# Side-chain swaps in an antibody Fv against UPF0352 protein Ssed_1809

The target was UPF0352 protein Ssed_1809, from Gammaproteobacteria.

Target sequence: MAIQSKYSNTQVESIIAEVSAVLDKHQAPTDLRLMVLGNCVTDLLARKVPQEARAAVAEQFSKALAQSVKG

Starting Fv, numbered sequentially along each chain: VH: QVQLVQSGAEVKKPGSSVKVSCKASGYTDTLAAISWVRQAPGQGLEYLGYIFPDSGKANYNDKFKGRVTITADKSTSTAYMELSSLRSEDTAVYYCARSDNFFLPFSLEVWGQGTMVTVSS VL: DVVMTQSPLSLPVTLGQPASISCRSSQSQKSNNIFNGVYWFQQRPGQSPRRLIYKNSNKDSGVPDRFSGSGSGTDFTLKISRVEAEDVGVYYCMQGSFSHVTFGQGTKLEIK

Computed backbone of the complex, before any changes:
């Protein structure tokens, strides 16, 4: 039995493609892409997560990223 | 444990160019931005710009745009700042500084020892 | 362009007494731009600048407890609760942002 996400795969993939297209439009090299995406995540956490919980949420995000990039 | 070691002092004539080097030692993190800052004798600090060594993409203070070129050689962990069309008012100590936060290139945690550039006729 | 204005530019202080350095930005920072921040640097005589405070109030490792930074919007302050002889030097504020990196003029702290 597959675990269904709260959001459809089509919705997620469409948004990812639009974000990627913005970066492509600016001809952003890898370091610029990482800088921009990292700051977007930082801003999101700062706006939506209470300050006392930010470190824990950031740690969870970082662990998920590290696991996701393993080949 | 990261150290930034800069090239030696330079004496230059007006109208010439100078190129200052900044070598990072202690580890090989090439993603951190390297910034350049100068300080004229008895004066304050003035920001010149930064570079991402991985891409070679540089960003400049508009005041110096057209005269400053910032480059990097990631294989040697060395950044360079070249200032052209030198004037006497370009006499200053030139510092490199490295960000401790990849997302914030202007976060100047680690500074080099400075390079004195003297422009005199 | 952003201008960072420090006050005072010269600060003679008696050993053991508090010192306060203010820095004012010419442009108000909106509360929703967490990437902008004020940094404080110390430059002892004959030395390179040393970062003390990053993003308004965060103290770097190895910076004595007597140093603190505060402020928001356009007004920022570096405080030294009890000045020591080793605190002699010039202090710079800096606004760090993607659009502007600008230093204040510096405040020379001296023991009188």
């Amino acid at each position: 039995m597959a675990i269904q996400s709260k959001y459809s795969n089509t919705q997620v993939e469409s948004i990812i493609a639009e974000v990627s297209a913005v970066l492509d439009k600016h001809q952003a090299p890898t370091d610029l892409r990482l800088m921009v995406l990292g700051n977007c995540v930082t801003d999101l956490l700062a706006r939506k997560v209470p300050q006392e919980a930010r470190a824990a949420v950031a740690e969870q995000f970082s662990k998920a990223l590290a696991q996701s990039v393993k080949g | 444990q990261v150290q930034l070691v800069q090239s030696g002092a330079e004496v230059k004539k007006p109208g010439s160019s100078v190129k200052v080097s900044c070598k990072a030692s202690g580890y090989t993190d090439t993603l951190a931005a390297i910034s350049w800052v100068r300080q004229a004798p008895g004066q304050g600090l003035e920001y010149l710009g930064y570079i991402f060594p991985d891409s070679g993409k540089a960003n400049y203070n508009d005041k110096f745009k057209g005269r400053v070129t910032i480059t990097a050689d990631k294989s040697t962990s060395t950044a360079y700042m070249e200032l052209s069309s030198l004037r006497s008012e370009d006499t200053a100590v030139y510092y490199c500084a490295r960000s401790d936060n990849f997302f914030l290139p202007f976060s100047l945690e680690v500074w080099g020892q400075g390079t004195m550039v003297t422009v005199s006729s | 362009d952003v201008v960072m204005t420090q006050s005072p530019l010269s600060l003679p202080v008696t050993l053991g007494q508090p010192a306060s350095i203010s820095c004012r930005s010419s442009q108000s920072q909106k509360s929703n731009n967490i990437f902008n921040g004020v940094y404080w640097f110390q430059q002892r005589p004959g030395q390179s600048p040393r970062r003390l405070i990053y993003k308004n109030s965060n103290k770097d490792s190895g910076v004595p407890d007597r140093f603190s930074g505060s402020g928001s919007g356009t007004d920022f302050t570096l405080k030294i609760s009890r000045v020591e002889a080793e605190d002699v030097g010039v202090y710079y504020c800096m606004q760090g942002s993607f659009s502007h990196v600008t230093f204040g003029q510096g405040t020379k702290l001296e023991i009188k």

Every structure and binding effect described here was computed, so each is a plausible estimate and none is a measurement.

1. The swap p.Lys57Tyr, in heavy CDR-H2, was predicted to improve binding over the starting design. The starting Fv could not be placed reliably on the target, so the lysine had no contacts to compare. In the variant, heavy Tyr57 lay against target Pro29, in a loop, and target Leu32, in a helix. An aromatic ring probably suited these nonpolar side chains better than a flexible, charged lysine did. This variant became the parent.

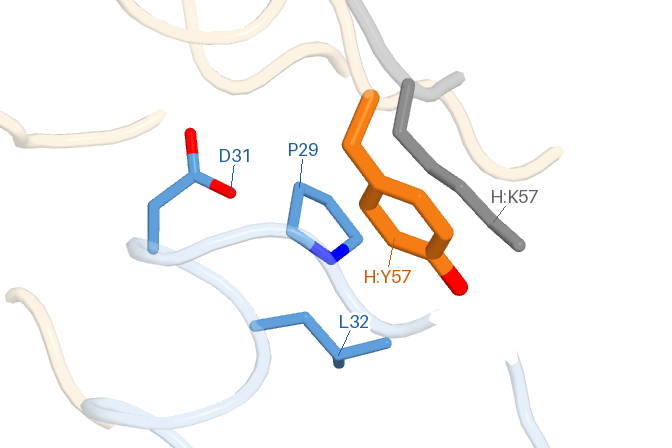
Heavy p.Lys57Tyr is shown near target Pro29, Asp31 and Leu32, with the old side chain gray, the new one orange and the target's residues blue. Dashes in these pictures mark polar contacts in a single prediction; the text counts only contacts that most of the models share.

2. With p.Phe52Leu, also in heavy CDR-H2, the modelled interaction got stronger. The phenylalanine had rested on target Asp31 and Met35. Leucine kept both and also reached target Leu32, although heavy Tyr57 lost touch with target Pro29. A smaller, branched hydrophobic side chain may have fitted this stretch of helix more closely than a flat ring. The swap was carried forward.

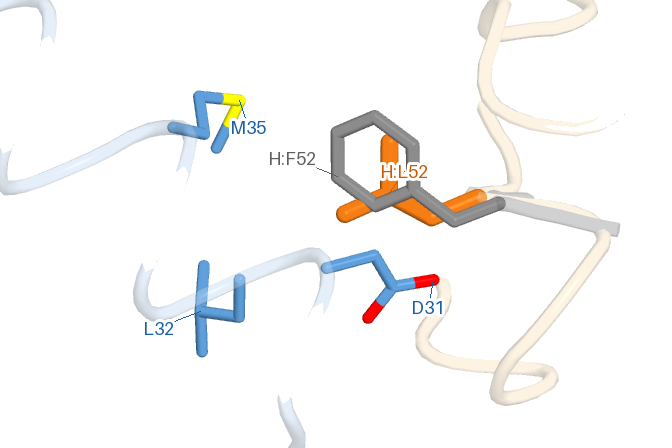
Heavy p.Phe52Leu is shown with target Asp31, Leu32 and Met35.

3. At the same position, heavy p.Leu52Trp was predicted to impair binding severely. The parent's leucine had nestled against target Asp31, Leu32 and Met35, whereas the tryptophan variant gave no dependable arrangement of the complex. The indole was plausibly too bulky for a site that had already preferred leucine to phenylalanine. Heavy Leu52 stayed.

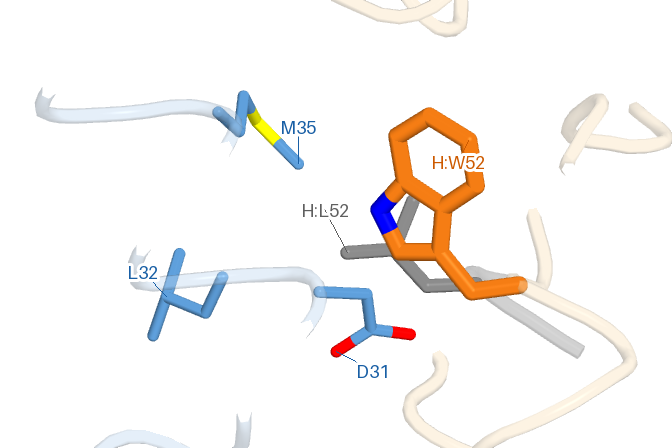
Target Asp31, Leu32 and Met35 are drawn beside heavy p.Leu52Trp.

4. In heavy CDR-H3, p.Phe102Asn made the modelled interaction weaker. The ring had covered target Asp31, Leu34 and Met35, while asparagine made no lasting contact. Heavy Leu31 picked up target Leu34, but this apparently did not make up for trading a broad hydrophobic surface for a short polar amide. The parent was kept.

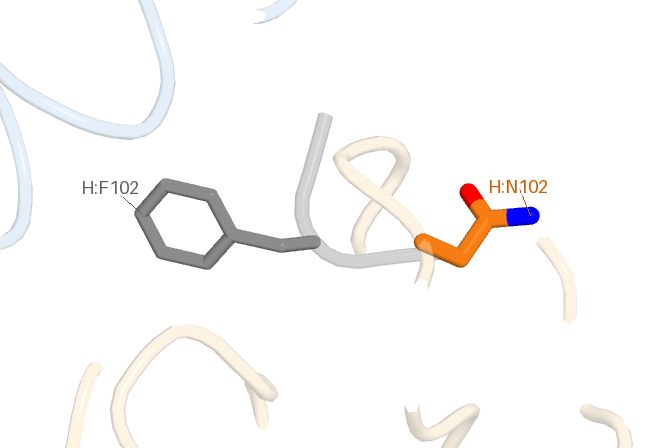
Heavy p.Phe102Asn is shown with the old binder laid onto the new pose.

5. The light CDR-L3 swap p.Phe98Ser was predicted to weaken binding greatly. In the parent, light Phe98 leaned on target Met35 and Asn39. With serine there, the Fv no longer had a trustworthy position on the target. Methionine pairs well with aromatic rings, and a small hydroxyl side chain probably could not supply the same support. The swap was dropped.

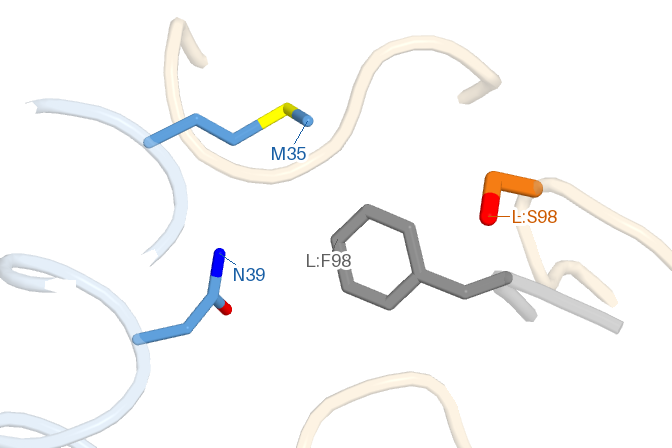
Light p.Phe98Ser appears with target Met35 and Asn39.

6. Predicted binding was essentially unchanged by p.Asp54Glu in heavy CDR-H2. The aspartate had held its negative charge close to that of target Asp31, and the longer glutamate only grazed the same residue. Because the swap preserved the charge and added no substantial contact, it may have altered little that mattered. The parent retained heavy Asp54.

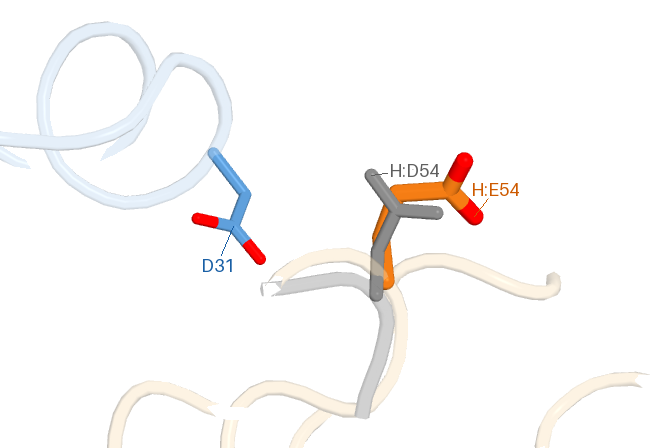
Heavy p.Asp54Glu is drawn next to target Asp31.

7. Adding a hydroxyl through p.Phe103Tyr, in heavy CDR-H3, was predicted to impair binding. Both rings sat against target Gly38, and both residues formed a backbone hydrogen bond with target Asn39, so the contacts did not explain the difference. One possibility is that the hydroxyl was partly buried without a polar partner. Phenylalanine was kept.

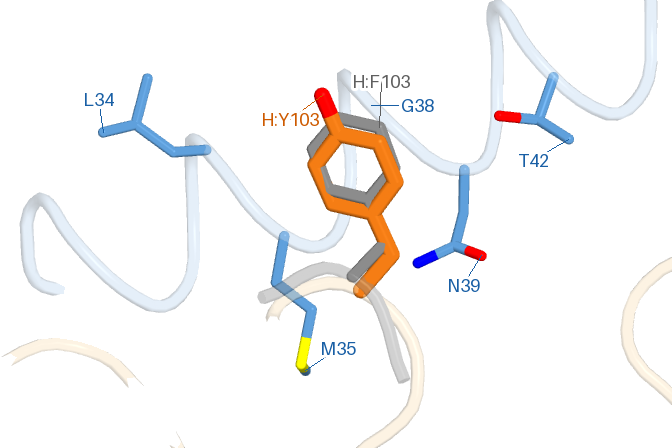
Heavy p.Phe103Tyr is shown among target Leu34, Met35, Gly38, Asn39 and Thr42.

8. Heavy p.Tyr50Gly in CDR-H2 was combined with light p.Phe98Thr in CDR-L3, and the modelled interaction became much weaker. Heavy Tyr50 had only brushed target Met35, while light Phe98 had pressed against target Met35 and Asn39. The variant's placement was too uncertain to yield contacts. Loss of the light-chain ring would be consistent with variant 5, but glycine could also have left a cavity or loosened the heavy loop, and the effects could not be separated. Neither swap was retained.

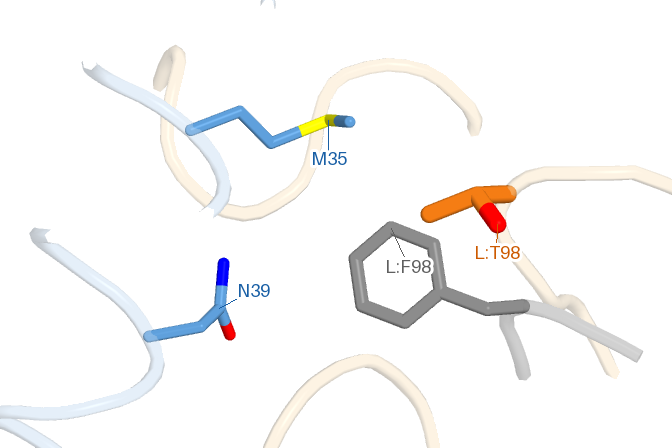
Light p.Phe98Thr is shown with target Met35 and Asn39.

9. Together, heavy p.Pro53Ile in CDR-H2 and light p.Phe35Arg in CDR-L1 were predicted to strengthen binding. Light Phe35 had lain against target Asn39 and Asp43, and arginine instead formed a salt bridge with that aspartate. Heavy Pro53 had made no consistent contact, and isoleucine just reached target Asp31. Elsewhere, heavy Leu31 settled onto target Asp31 and Leu34, and heavy Asp54 onto target Asp31. The gain could have come from the charge pairing, from a better-seated heavy chain, or from both. The variant became the parent, with both swaps.

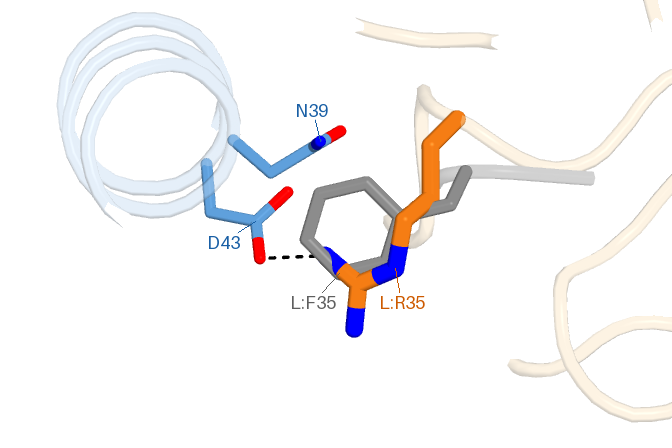
Light p.Phe35Arg is drawn with target Asn39 and Asp43.

10. Heavy p.Ile53Lys left the modelled interaction about where it was. Like isoleucine, lysine only skimmed target Asp31, and it formed no salt bridge despite its opposite charge. Light Arg35 gained a contact with target Asn39, without evident benefit. Heavy position 53 seemed to lie at the margin of the interface, where quite different side chains could serve. The parent did not change.

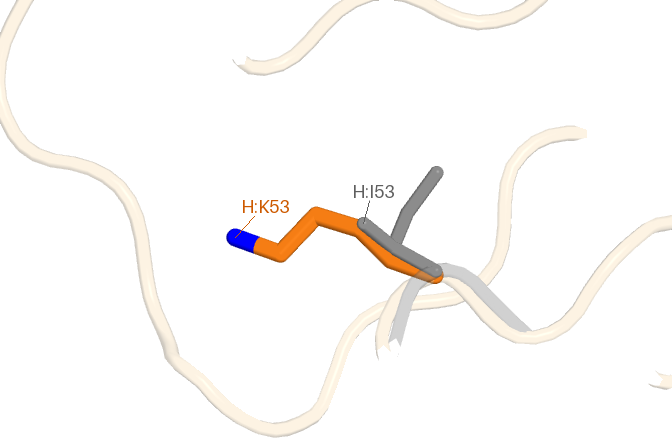
Heavy p.Ile53Lys is shown with no target residue near enough to be drawn.

11. A variant carrying heavy p.Phe103Thr and light p.Arg35Val was predicted to impair binding sharply. Threonine preserved the contact with target Gly38 and the backbone hydrogen bond with target Asn39, but neighbouring heavy Phe102 lost target Asp31. Valine gave up the salt bridge to target Asp43 and made only glancing contact with target Asn39. Losing the charge pair and shrinking the ring may both have contributed. Both swaps were discarded.

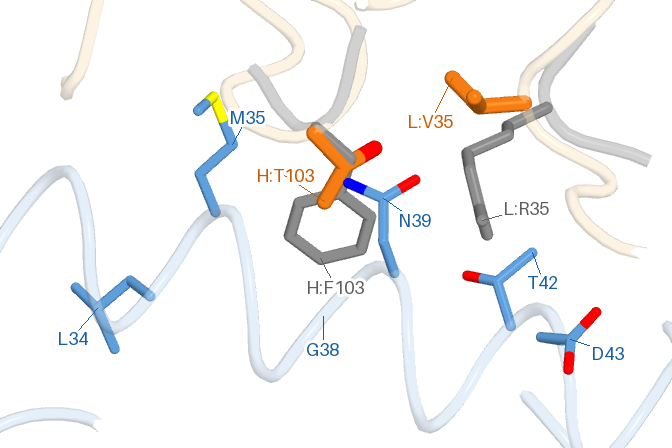
Heavy p.Phe103Thr and light p.Arg35Val appear with target Leu34, Met35, Gly38, Asn39, Thr42 and Asp43.

12. The heavy CDR-H2 swap p.Tyr57Trp made no appreciable difference to predicted binding. Tyrosine had rested on target Leu32, and tryptophan spanned target Pro29 as well. Unlike heavy position 52, this site appeared to have room for an indole, although the extra surface brought no clear advantage. Tyrosine remained in the parent.

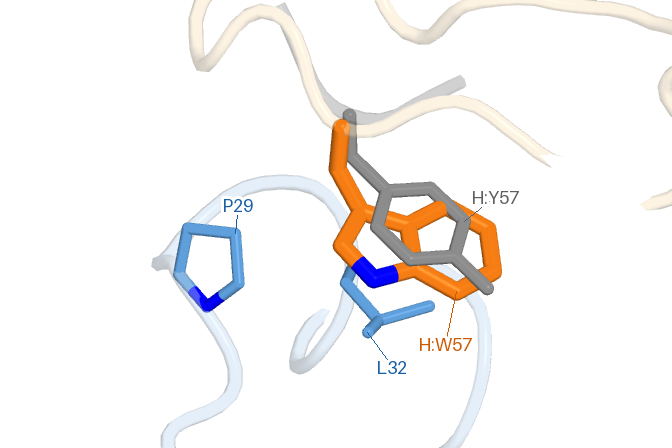
Target Pro29 and Leu32 are drawn beside heavy p.Tyr57Trp.

13. When heavy p.Leu31Phe in CDR-H1 was paired with heavy p.Leu52Arg in CDR-H2, the modelled interaction got far weaker. Heavy Leu31 had contacted target Asp31 and Leu34, and heavy Leu52 had contacted target Asp31, Leu32 and Met35. No reliable binding geometry emerged for the variant. A long, charged arginine may have fitted the largely hydrophobic site poorly despite the nearby aspartate, but the added bulk at heavy position 31 could also have been responsible. Both leucines were kept.

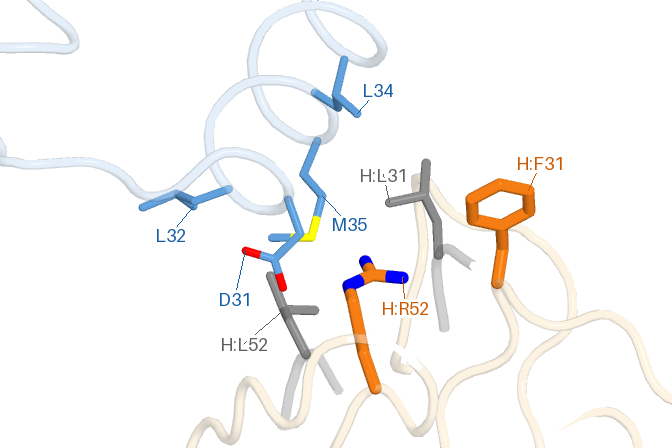
Heavy p.Leu52Arg and p.Leu31Phe are shown with target Asp31, Leu32, Leu34 and Met35.

14. The heavy CDR-H2 swaps p.Asp54Arg and p.Tyr57Pro were jointly predicted to weaken binding. Arginine removed the like-charge pairing with target Asp31, stayed against that residue and made a backbone hydrogen bond with it. Proline touched target Pro29, whereas tyrosine had touched target Leu32. The loss of the ring, or proline's constraint on the backbone, may have outweighed any electrostatic benefit, although the arginine was never tested alone. The parent stood.

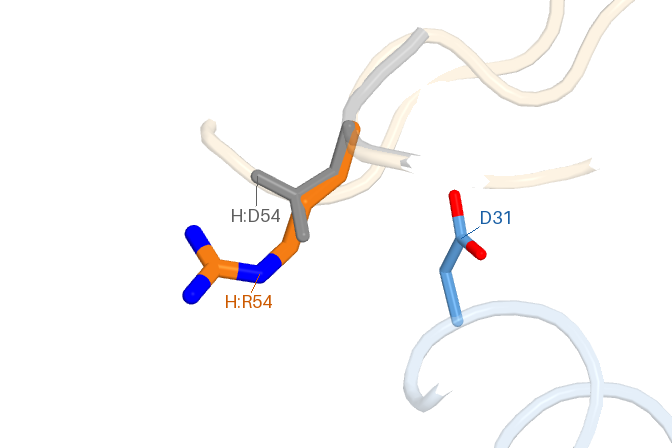
Heavy p.Asp54Arg is drawn with target Asp31.

15. Combining heavy p.Ile53Arg with heavy p.Phe103Thr gave a weaker modelled interaction. Arginine, like isoleucine, scarcely met target Asp31. Threonine held the backbone hydrogen bond with target Asn39 but this time lost target Gly38, and heavy Phe102 again lost target Asp31. Since lysine had been tolerated at heavy position 53, the missing ring was the likelier cause, though it was not isolated. The larger drop in variant 11, which shared the threonine, hinted that light Arg35 mattered too. Neither swap was carried forward.

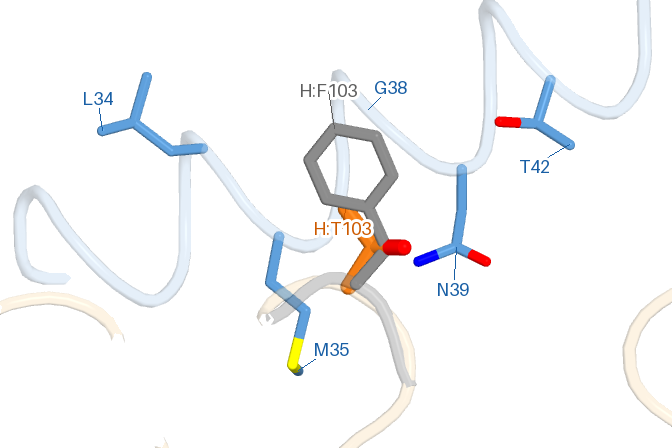
Heavy p.Phe103Thr is shown among target Leu34, Met35, Gly38, Asn39 and Thr42.

16. Heavy p.Leu52Ser was predicted to impair binding. Serine formed a hydrogen bond to target Asp31 in place of leucine's close fit against target Asp31, Leu32 and Met35, and heavy Phe102 came away from target Leu34. The polar bond apparently could not repay the lost hydrophobic contact. Read alongside phenylalanine and tryptophan, serine pointed to a preference for a medium-sized nonpolar side chain here. Leucine stayed.

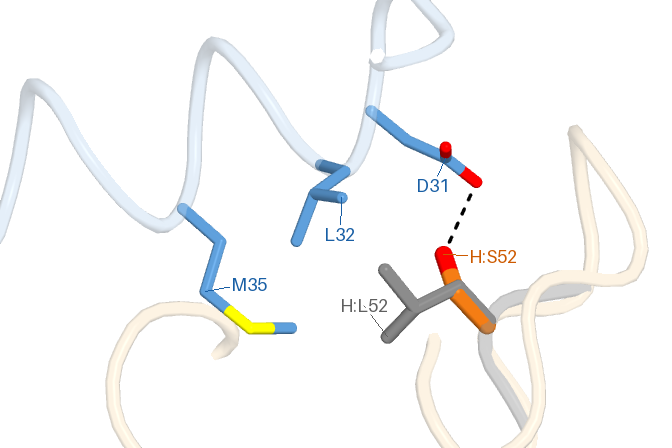
Heavy p.Leu52Ser appears beside target Asp31, Leu32 and Met35.

17. With p.Ser55Tyr in heavy CDR-H2, the modelled interaction got weaker. Serine had sat against target Pro29 and engaged target Asp31 through both side-chain and backbone hydrogen bonds. Tyrosine lay against target Thr30 and Asp31 and kept only the backbone bond. Heavy Leu31 also lost target Asp31, and heavy Leu52 lost target Leu32. The large ring probably disturbed a snug polar fit, at a cost that was not offset when the charge of heavy Asp54 moved away from target Asp31. The swap was not kept.

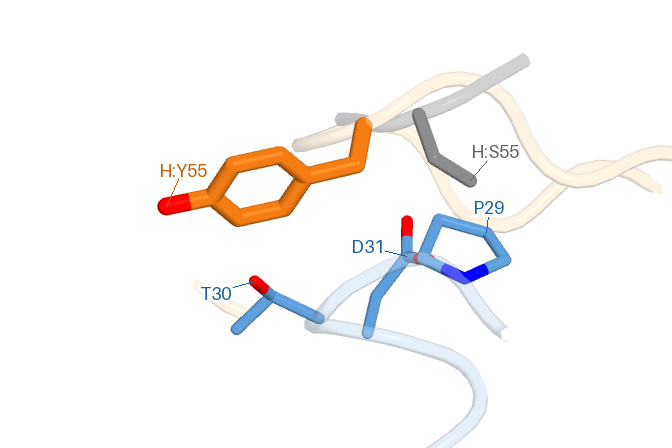
Heavy p.Ser55Tyr is shown with target Pro29, Thr30 and Asp31.

The best design overall was variant 9, which carried heavy p.Phe52Leu, p.Pro53Ile and p.Lys57Tyr together with light p.Phe35Arg. Its interface was modelled with confidence, and its predicted binding was far stronger than that of the starting Fv.

Final Fv: VH: QVQLVQSGAEVKKPGSSVKVSCKASGYTDTLAAISWVRQAPGQGLEYLGYILIDSGYANYNDKFKGRVTITADKSTSTAYMELSSLRSEDTAVYYCARSDNFFLPFSLEVWGQGTMVTVSS VL: DVVMTQSPLSLPVTLGQPASISCRSSQSQKSNNIRNGVYWFQQRPGQSPRRLIYKNSNKDSGVPDRFSGSGSGTDFTLKISRVEAEDVGVYYCMQGSFSHVTFGQGTKLEIK

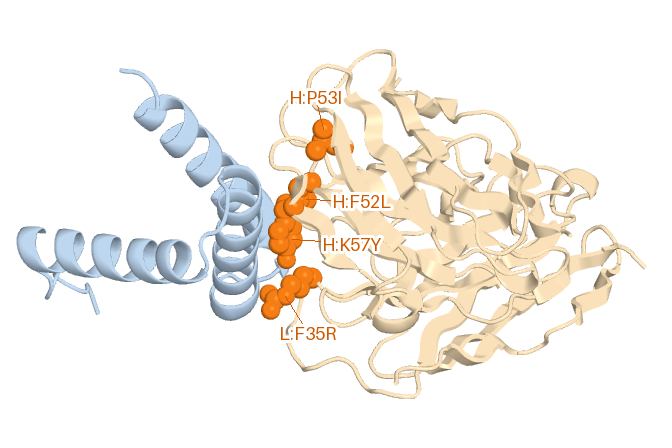
The whole final complex is shown with the target pale blue, the binder pale orange and the side chains that differ from the start as orange spheres.

The predictions favored a binder that covered the helical patch of target Leu32, Leu34, Met35 and Gly38 with well-sized hydrophobic side chains. That meant leucine at heavy position 52, tyrosine or tryptophan at heavy 57, and phenylalanine at heavy 102, heavy 103 and light 98. Heavy Leu31 on target Leu34, heavy Pro105 on target Met35 and light Ile34 on target Ala46 extended the nonpolar contact, though none was tested individually. The target's acidic residues were met by polar partners: the small heavy Ser55 hydrogen-bonded to target Asp31, and light Arg35 paired with target Asp43, although support for that arginine came only from double swaps. Heavy positions 53 and 54 tolerated lysine and glutamate, respectively, without gain.

The predictions went against tryptophan or serine at heavy 52, small polar replacements for the interface phenylalanines, an added hydroxyl at heavy 103 and a bulky ring at heavy 55. No variant that placed a positive charge near target Asp31 improved predicted binding, so in that region the predictions appeared to favor a close fit over simple charge matching.